# Side-chain edits in a minibinder against TsaE

The target is TsaE from Roseibacillus ishigakijimensis, a protein that helps make the tRNA modification threonylcarbamoyladenosine.

Target sequence: MEFQIFCPTAEKLVREAELFAQKLAPGSVVALVGGLGMGKTHWTKGVLSGLGSPEVVTSPTFSLLQEYSGGSLPVFHFDLYRLQHEAEVLNLGWDDYLEAGGVVVAEWADLFPDLFPPETIWLEIREKDGGREVRTRMQP

Starting binder, 67 residues: MPEIEVLFEIYRRAGSDEVEVRLYKRDERGELRLIKEYEVTREMAEKVAAFFRRYYGERFELRIIEQ

In silico complex, binder last:
Amino acid sequence: MEFQIFCPTAEKLVREAELFAQKLAPGSVVALVGGLGMGKTHWTKGVLSGLGSPEVVTSPTFSLLQEYSGGSLPVFHFDLYRLQHEAEVLNLGWDDYLEAGGVVVAEWADLFPDLFPPETIWLEIREKDGGREVRTRMQP
Amino acid sequence: MPEIEVLFEIYRRAGSDEVEVRLYKRDERGELRLIKEYEVTREMAEKVAAFFRRYYGERFELRIIEQ
């Protein structure tokens, strides 16, 4: 899966994430890269909406992990921002979630790139021309 | 008795670890519609079903269909 899209508004970002979500399958891993306020959680909201989830999406920055099972696939939403060591990610049950048949969405994924399987969809969200650009990356 | 919101069918074949999954959800008109279909290992299908069971409770139905 490869793309590069420009989103002039948060609403467009969410809409594009909804379309992106239609291509996800059991075991998909989505790794979100971008600075604070670039729209990683908005993208995640779009993914959940695109999978038909009725749940309210909030950033799991402090809880580290949120599970959503109301849509067409379970979604495991990680935020790795506050973690300092790979062992902490593993202690959340990372390996088990990778194998659980849902979709893993990880914010700040580039902090621990070696934990992600080779089929991971890496997305970079960056500021561009007053809006946001979302693009696939080959590697973190 | 609550009405089923999600129906999860697992189609098994003799001699195979792979199963076909069909997921139905009740739409706004009250009809169960097929919304997702995929093939996975039986173990993975059961793990996914457990997440739906936890979320939907008695509104979740699992059917195992032998082929």

The site consists mostly of target loops, including P26, E55, the stretch from S69 to P74, and G101, with strand residue F76 and helix residue A100 alongside. The binder meets it with its second and third strands and its helix. All structures and binding outcomes here come from computation, not measurement. Each mutant is built from the current lead, initially the starting binder, and compared with it.

## Mutant 1: F51->I

F51->I comes out behind in the prediction. From the binder's helix, F51 rests against target P74, F76 and A100, whereas the mutant has no reliably modelled position. Isoleucine is also hydrophobic, but its branched shape probably cannot cover this patch as a flat ring does.

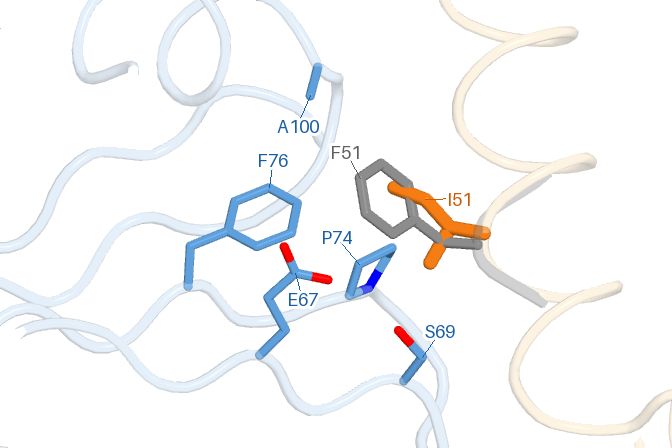
F51->I overlaid on the earlier pose near target P74, F76 and A100, with the old side chain gray, the new one orange and target residues blue. Throughout, dashed lines are the polar contacts of just the one model drawn; the description keeps to bonds found in a majority of the models.

## Mutant 2: K36->E

K36->E is predicted to weaken binding. On the binder's third strand, K36 hydrogen-bonds to the backbone of target L24 and lies against S72 and L73. The mutant's placement is uncertain, but glutamate cannot replace lysine as a donor to a backbone carbonyl, which may explain the loss.

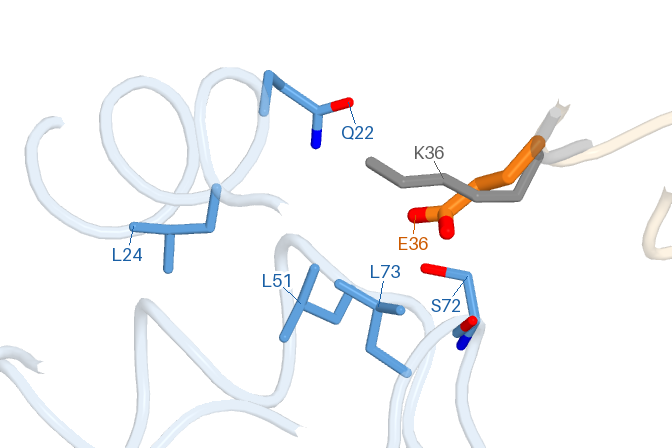
K36->E overlaid on the earlier pose near target L24, S72 and L73.

## Mutant 3: Y55->L

Y55->L gives a poorer predicted binder. The helix residue Y55 spreads across target E55, S69 and G70. Leucine lacks both its broad ring and its hydroxyl, and no dependable complex emerges.

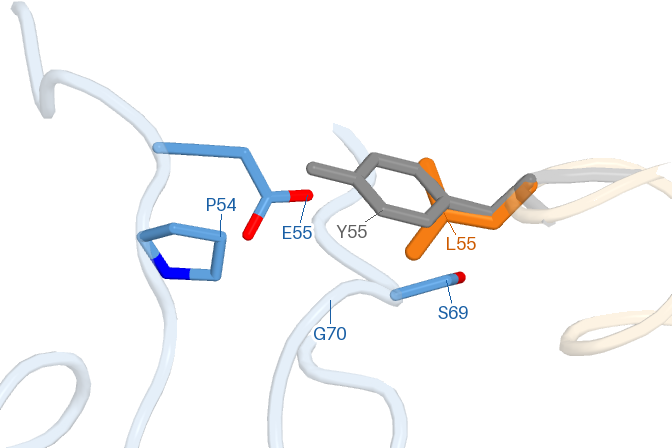
Y55->L overlaid on the earlier pose near target E55, S69 and G70.

## Mutant 4: K36->E and M44->E

With K36->E and M44->E, predicted affinity decreases. The binding arrangement is unresolved, with acids replacing both the lysine that bonds to target L24 and the helix methionine that touches G101. K36->E is already unfavorable alone, so this says little about M44->E.

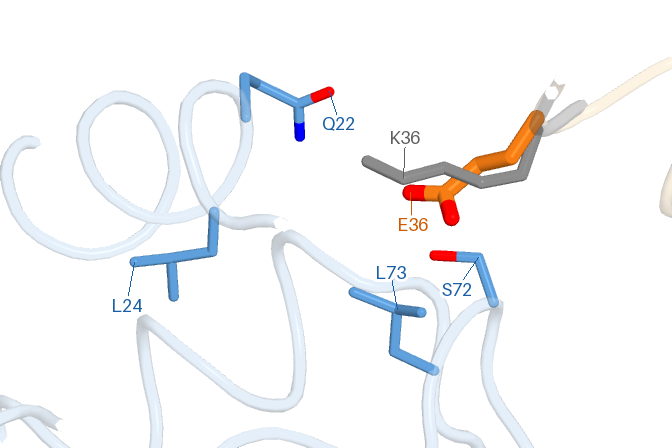
K36->E overlaid on the earlier pose beside target Q22, L24, S72 and L73.

## Mutant 5: F52->H

F52->H is predicted to strengthen binding greatly. In the binder's helix, F52 lies against target L73 and P74. Histidine keeps those contacts and adds a hydrogen bond to the backbone of S69, while binder Y55 gains contact with target P54. A ring with polar nitrogens seems to suit a spot where nonpolar side chains adjoin exposed backbone. This mutant becomes the current lead.

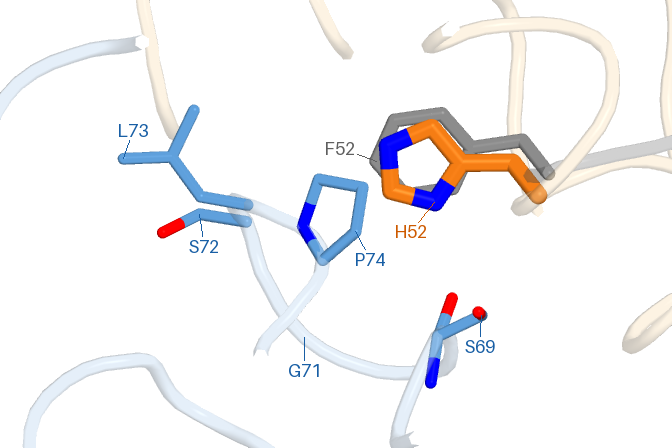
F52->H with target S69, L73 and P74.

## Mutant 6: K25->R and Y56->D

Together, K25->R and Y56->D are predicted to be severely damaging. In the lead, K25 on the second strand hydrogen-bonds to the backbone of target G52 and G70, while Y56 on the helix both covers G70 and bonds to its backbone. The mutant cannot be placed with confidence. Arginine can still donate hydrogen bonds, so trading the ring for a short acid is the likelier cause, though neither edit is isolated.

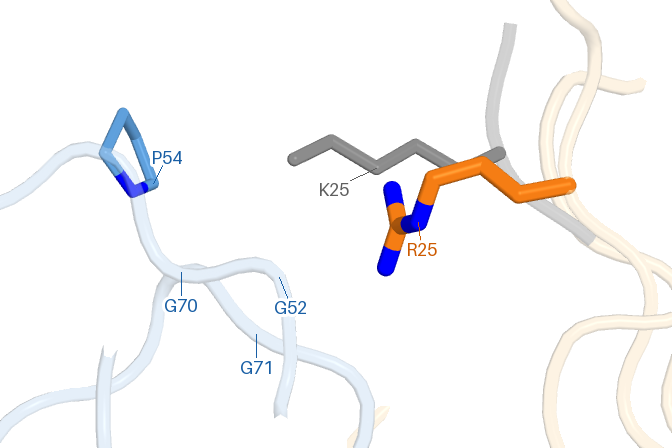
K25->R with target G52, P54, G70 and G71.

## Mutant 7: Y38->F

Y38->F comes out far behind in the prediction. Either ring on the third strand touches target P26 and L73, so local contacts do not explain the loss. Elsewhere, binder H52 switches its backbone hydrogen bond from target S69 to G71, K25 loses its bond to G70, and K36 gains one to Q22. Binder V48 moves from target P74 to P26. Removing the hydroxyl may shift how the whole binder sits.

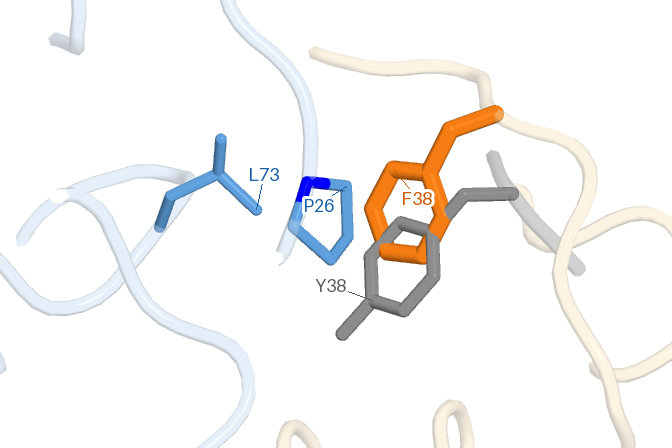
Y38->F with target P26 and L73.

## Mutant 8: Y55->P

Predicted affinity decreases sharply with Y55->P. The tyrosine now spans target P54, E55, S69 and G70, whereas the mutant has no trustworthy pose. Proline offers much less surface and, lacking a backbone NH, may also distort the helix.

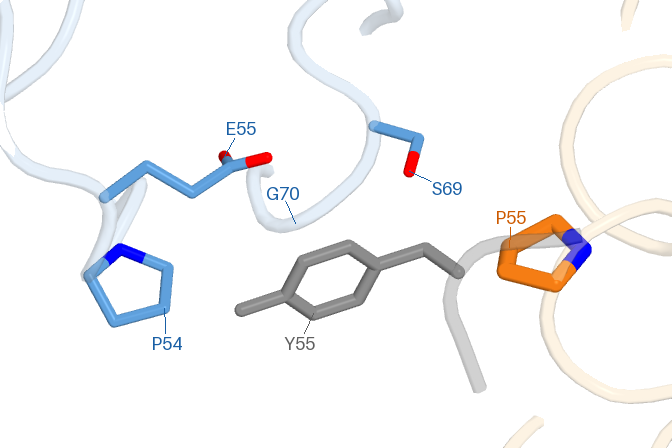
Y55->P with target P54, E55, S69 and G70.

## Mutant 9: F51->Y

F51->Y makes a much poorer predicted binder. Tyrosine retains the ring that meets target P74, F76 and A100, yet the complex becomes uncertain. The added hydroxyl may be crowded or lack a partner in this nonpolar patch, so an aromatic ring alone appears insufficient.

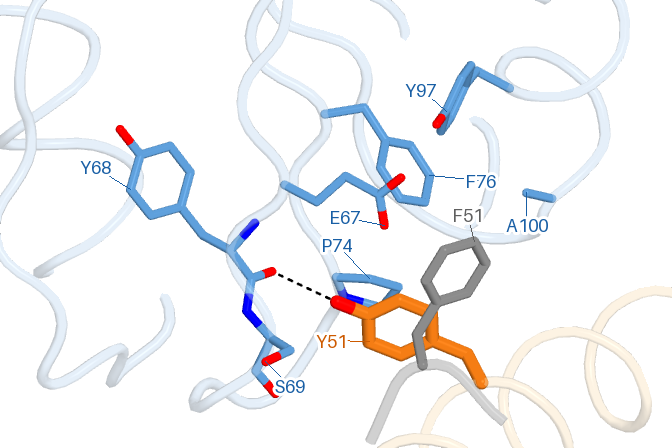
F51->Y with target E67, P74, F76 and A100.

## Mutant 10: V48->S

V48->S is predicted to weaken binding substantially. From the helix, valine touches target P74 and G101; with serine, the model settles on no clear arrangement. A smaller, polar side chain probably leaves this hydrophobic contact underfilled.

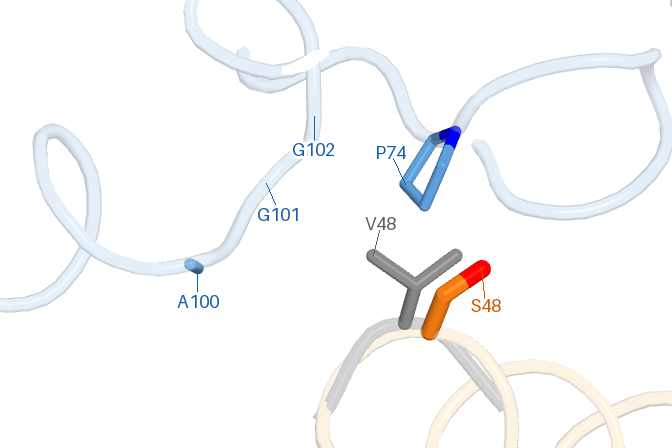
V48->S overlaid on the earlier pose near target P74, A100 and G101.

## Mutant 11: L23->I and Y55->F

The pair L23->I and Y55->F falls far behind in the prediction. Binder residue 23, on the second strand, still touches target S72, and F55 keeps the tyrosine's contacts with P54, E55, S69 and G70. The hydrogen bonds rearrange as they do with Y38->F: binder K25 releases target G70, H52 exchanges S69 for G71, and K36 gains Q22. This pattern may mark a less favorable fit, but it cannot be assigned to either edit.

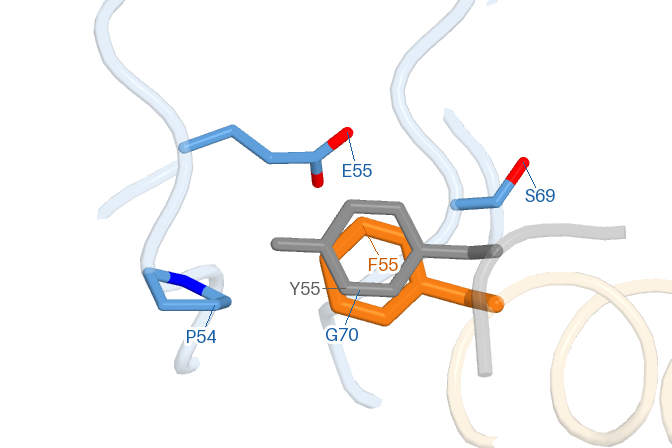
Y55->F with target P54, E55, S69 and G70.

## Mutant 12: K25->R and V48->I

Combining K25->R and V48->I is predicted to be advantageous. Arginine preserves the hydrogen bonds to the backbone of target G52 and G70. Isoleucine keeps valine's contacts with P74 and G101 and also reaches P26. Fuller hydrophobic packing is a plausible explanation, although the edits are not separated. The result also points to Y56->D as the likely problem in mutant 6. Both edits join H52 in the current lead.

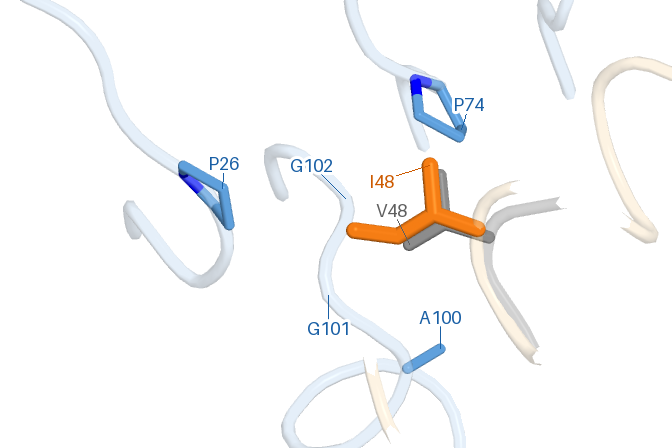
V48->I with target P26, P74 and G101.

## Mutant 13: I35->V and H52->D

With I35->V and H52->D, predicted affinity decreases steeply, and the binder's position is in doubt. Valine shortens the third-strand side chain that touches target S72. Aspartate removes the ring lying against L73 and P74, and its charge would suit the S69 backbone carbonyl poorly. The second change is chemically more drastic, but either may contribute.

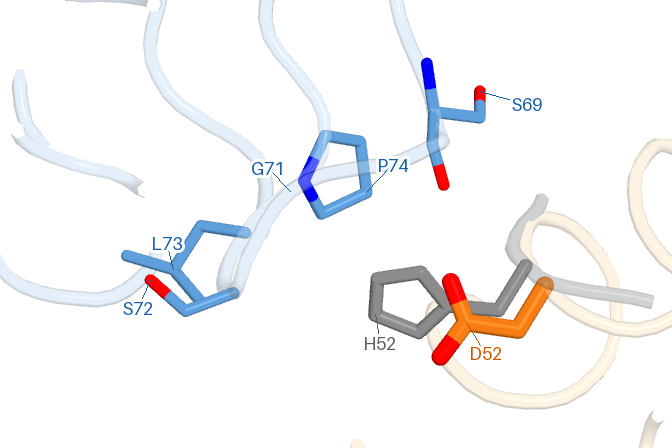
H52->D overlaid on the earlier pose near target S69, L73 and P74.

## Mutant 14: V40->G and F51->L

V40->G with F51->L yields a far poorer predicted binder, without a convincing pose. Glycine removes the third-strand side chain touching target P26 and may loosen the strand. Leucine replaces the ring against P74, F76 and A100. This mutant cannot distinguish the two effects.

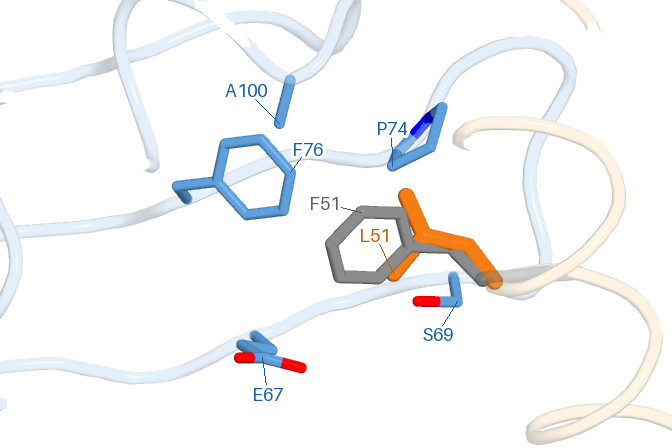
F51->L overlaid on the earlier pose near target P74, F76 and A100.

## Mutant 15: Y38->F and Y55->R

Y38->F and Y55->R together are predicted to be highly damaging. The lead's tyrosines meet target P26 and L73 on one side and P54, E55, S69 and G70 on the other. Arginine could in principle pair with target E55, but no reliable structure supports that. Since Y38->F alone is very unfavorable in the earlier lead, arginine's own effect remains unknown.

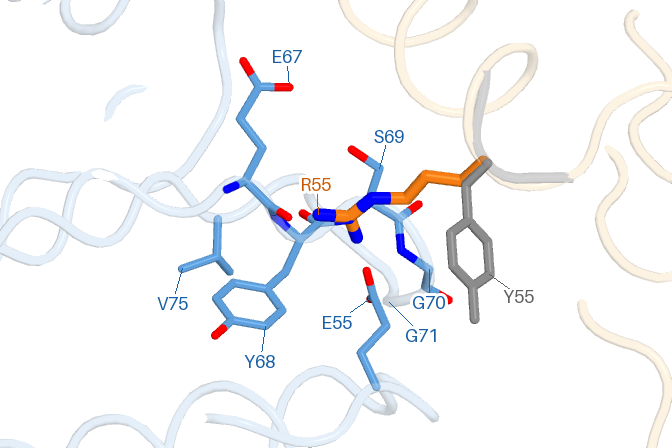
Y55->R overlaid on the earlier pose near target E55, E67, S69 and G70.

## Mutant 16: F51->L

On its own, F51->L is predicted to weaken binding greatly. The ring's contact with target P74, F76 and A100 gives way to an ill-defined complex, again suggesting that shape matters as well as hydrophobicity. This edit is enough to account for mutant 14, leaving the effect of V40->G open.

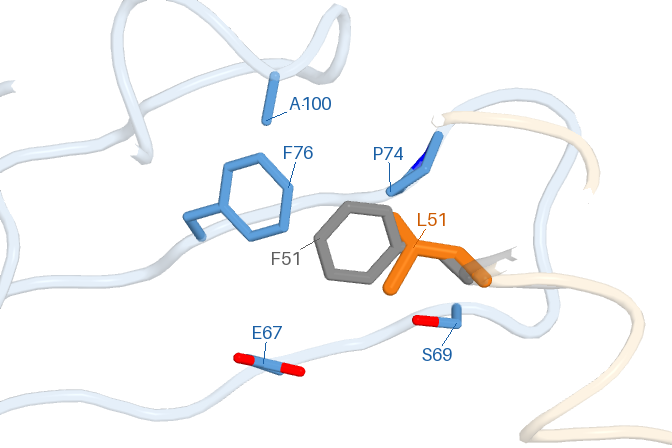
F51->L overlaid on the earlier pose beside target E67, S69, P74, F76 and A100.

## Mutant 17: Y55->V

Y55->V ends up far behind in the prediction, with no firm placement on the target. Valine is probably too short to span target P54, E55, S69 and G70 as tyrosine does, and its branching near the backbone is unfavorable in a helix.

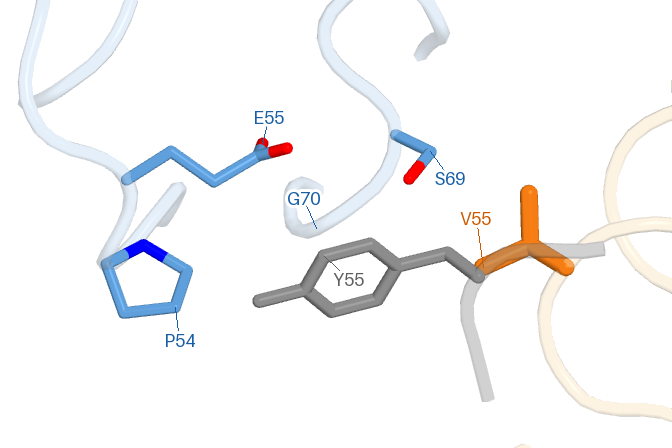
Y55->V with target P54, E55, S69 and G70.

## Mutant 18: L23->F and F51->K

L23->F with F51->K is predicted to be very damaging. Binder F23 keeps target S72 and adds G71, but K51 retains only P74, losing F76 and A100. Binder R25 loses its bond to target G70, I35 leaves S72, and I48 leaves P26. New contacts, from R25 to target P54 and from K36 to target Q22 and L51, do not compensate. A charged chain on the nonpolar patch is the likelier cause, given the other edits at binder position 51, though F23 may contribute.

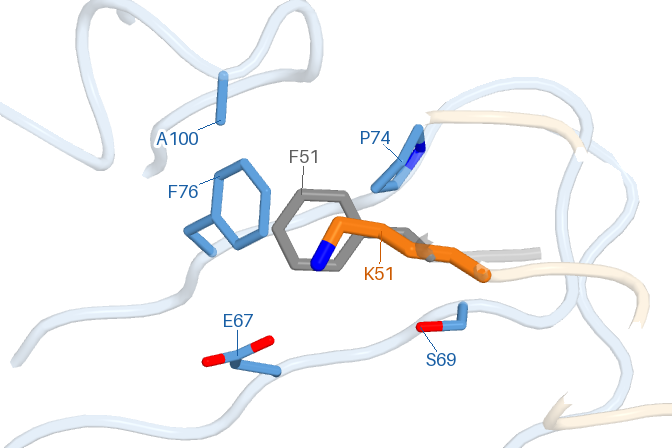
F51->K with target P74, F76 and A100.

## Mutant 19: L23->Q and K36->Y

Predicted affinity decreases greatly with L23->Q and K36->Y, and the mode of binding is unclear. Glutamine makes the contact with target S72 polar. Tyrosine puts a rigid ring where a flexible lysine runs past S72 and L73 to bond with the L24 backbone. Either change could disturb the fit against this loop.

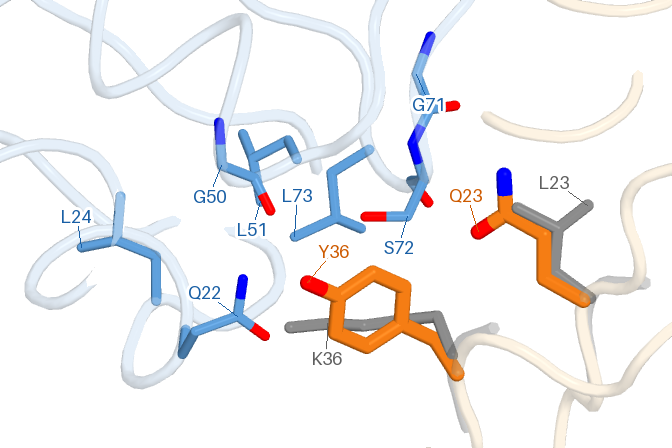
K36->Y and L23->Q overlaid on the earlier pose near target L24, S72 and L73.

## The resulting design

The best design is mutant 12, carrying K25->R, V48->I and F52->H. It is a far better predicted binder than the start, and its interface is modelled with confidence.

Final sequence: MPEIEVLFEIYRRAGSDEVEVRLYRRDERGELRLIKEYEVTREMAEKIAAFHRRYYGERFELRIIEQ

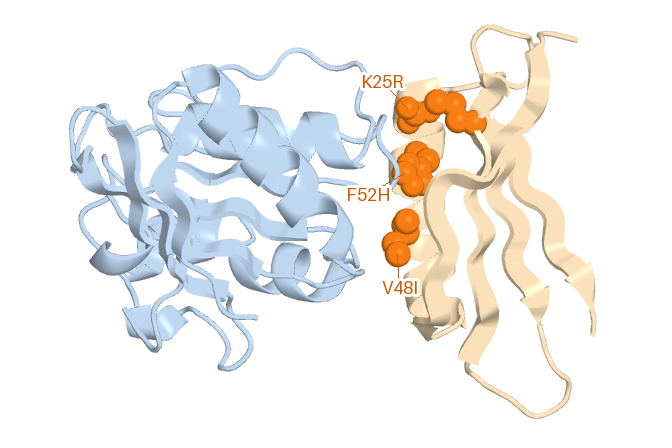
The whole final complex, with the target pale blue, the binder pale orange and the side chains that differ from the start as orange spheres.

## What this target wants from a binder

The predictions favor close nonpolar packing around target P74. Binder position 51 does best with phenylalanine against P74, F76 and A100, while isoleucine, leucine and tyrosine all fare worse. Position 48 favors a hydrophobic side chain over serine, and isoleucine, tested only alongside R25, extends the contact to target P26.

They also favor hydrogen bonds to the target's exposed loop backbone. The clearest gain is histidine at binder position 52, which bonds to target S69 while covering L73 and P74. Arginine or lysine at 25 reaches target G52 and G70, and lysine at 36 reaches L24. Tyrosine is favored at 38, where the hydroxyl appears to matter, and at 55, over leucine, valine or proline. The evidence for binder Y56, L23, I35, V40 and M44 is weaker because they are changed only in pairs.

The modelled results argue against acids at the backbone-binding positions, against smaller side chains at 48, 51 and 55, and against assuming that phenylalanine and tyrosine are interchangeable.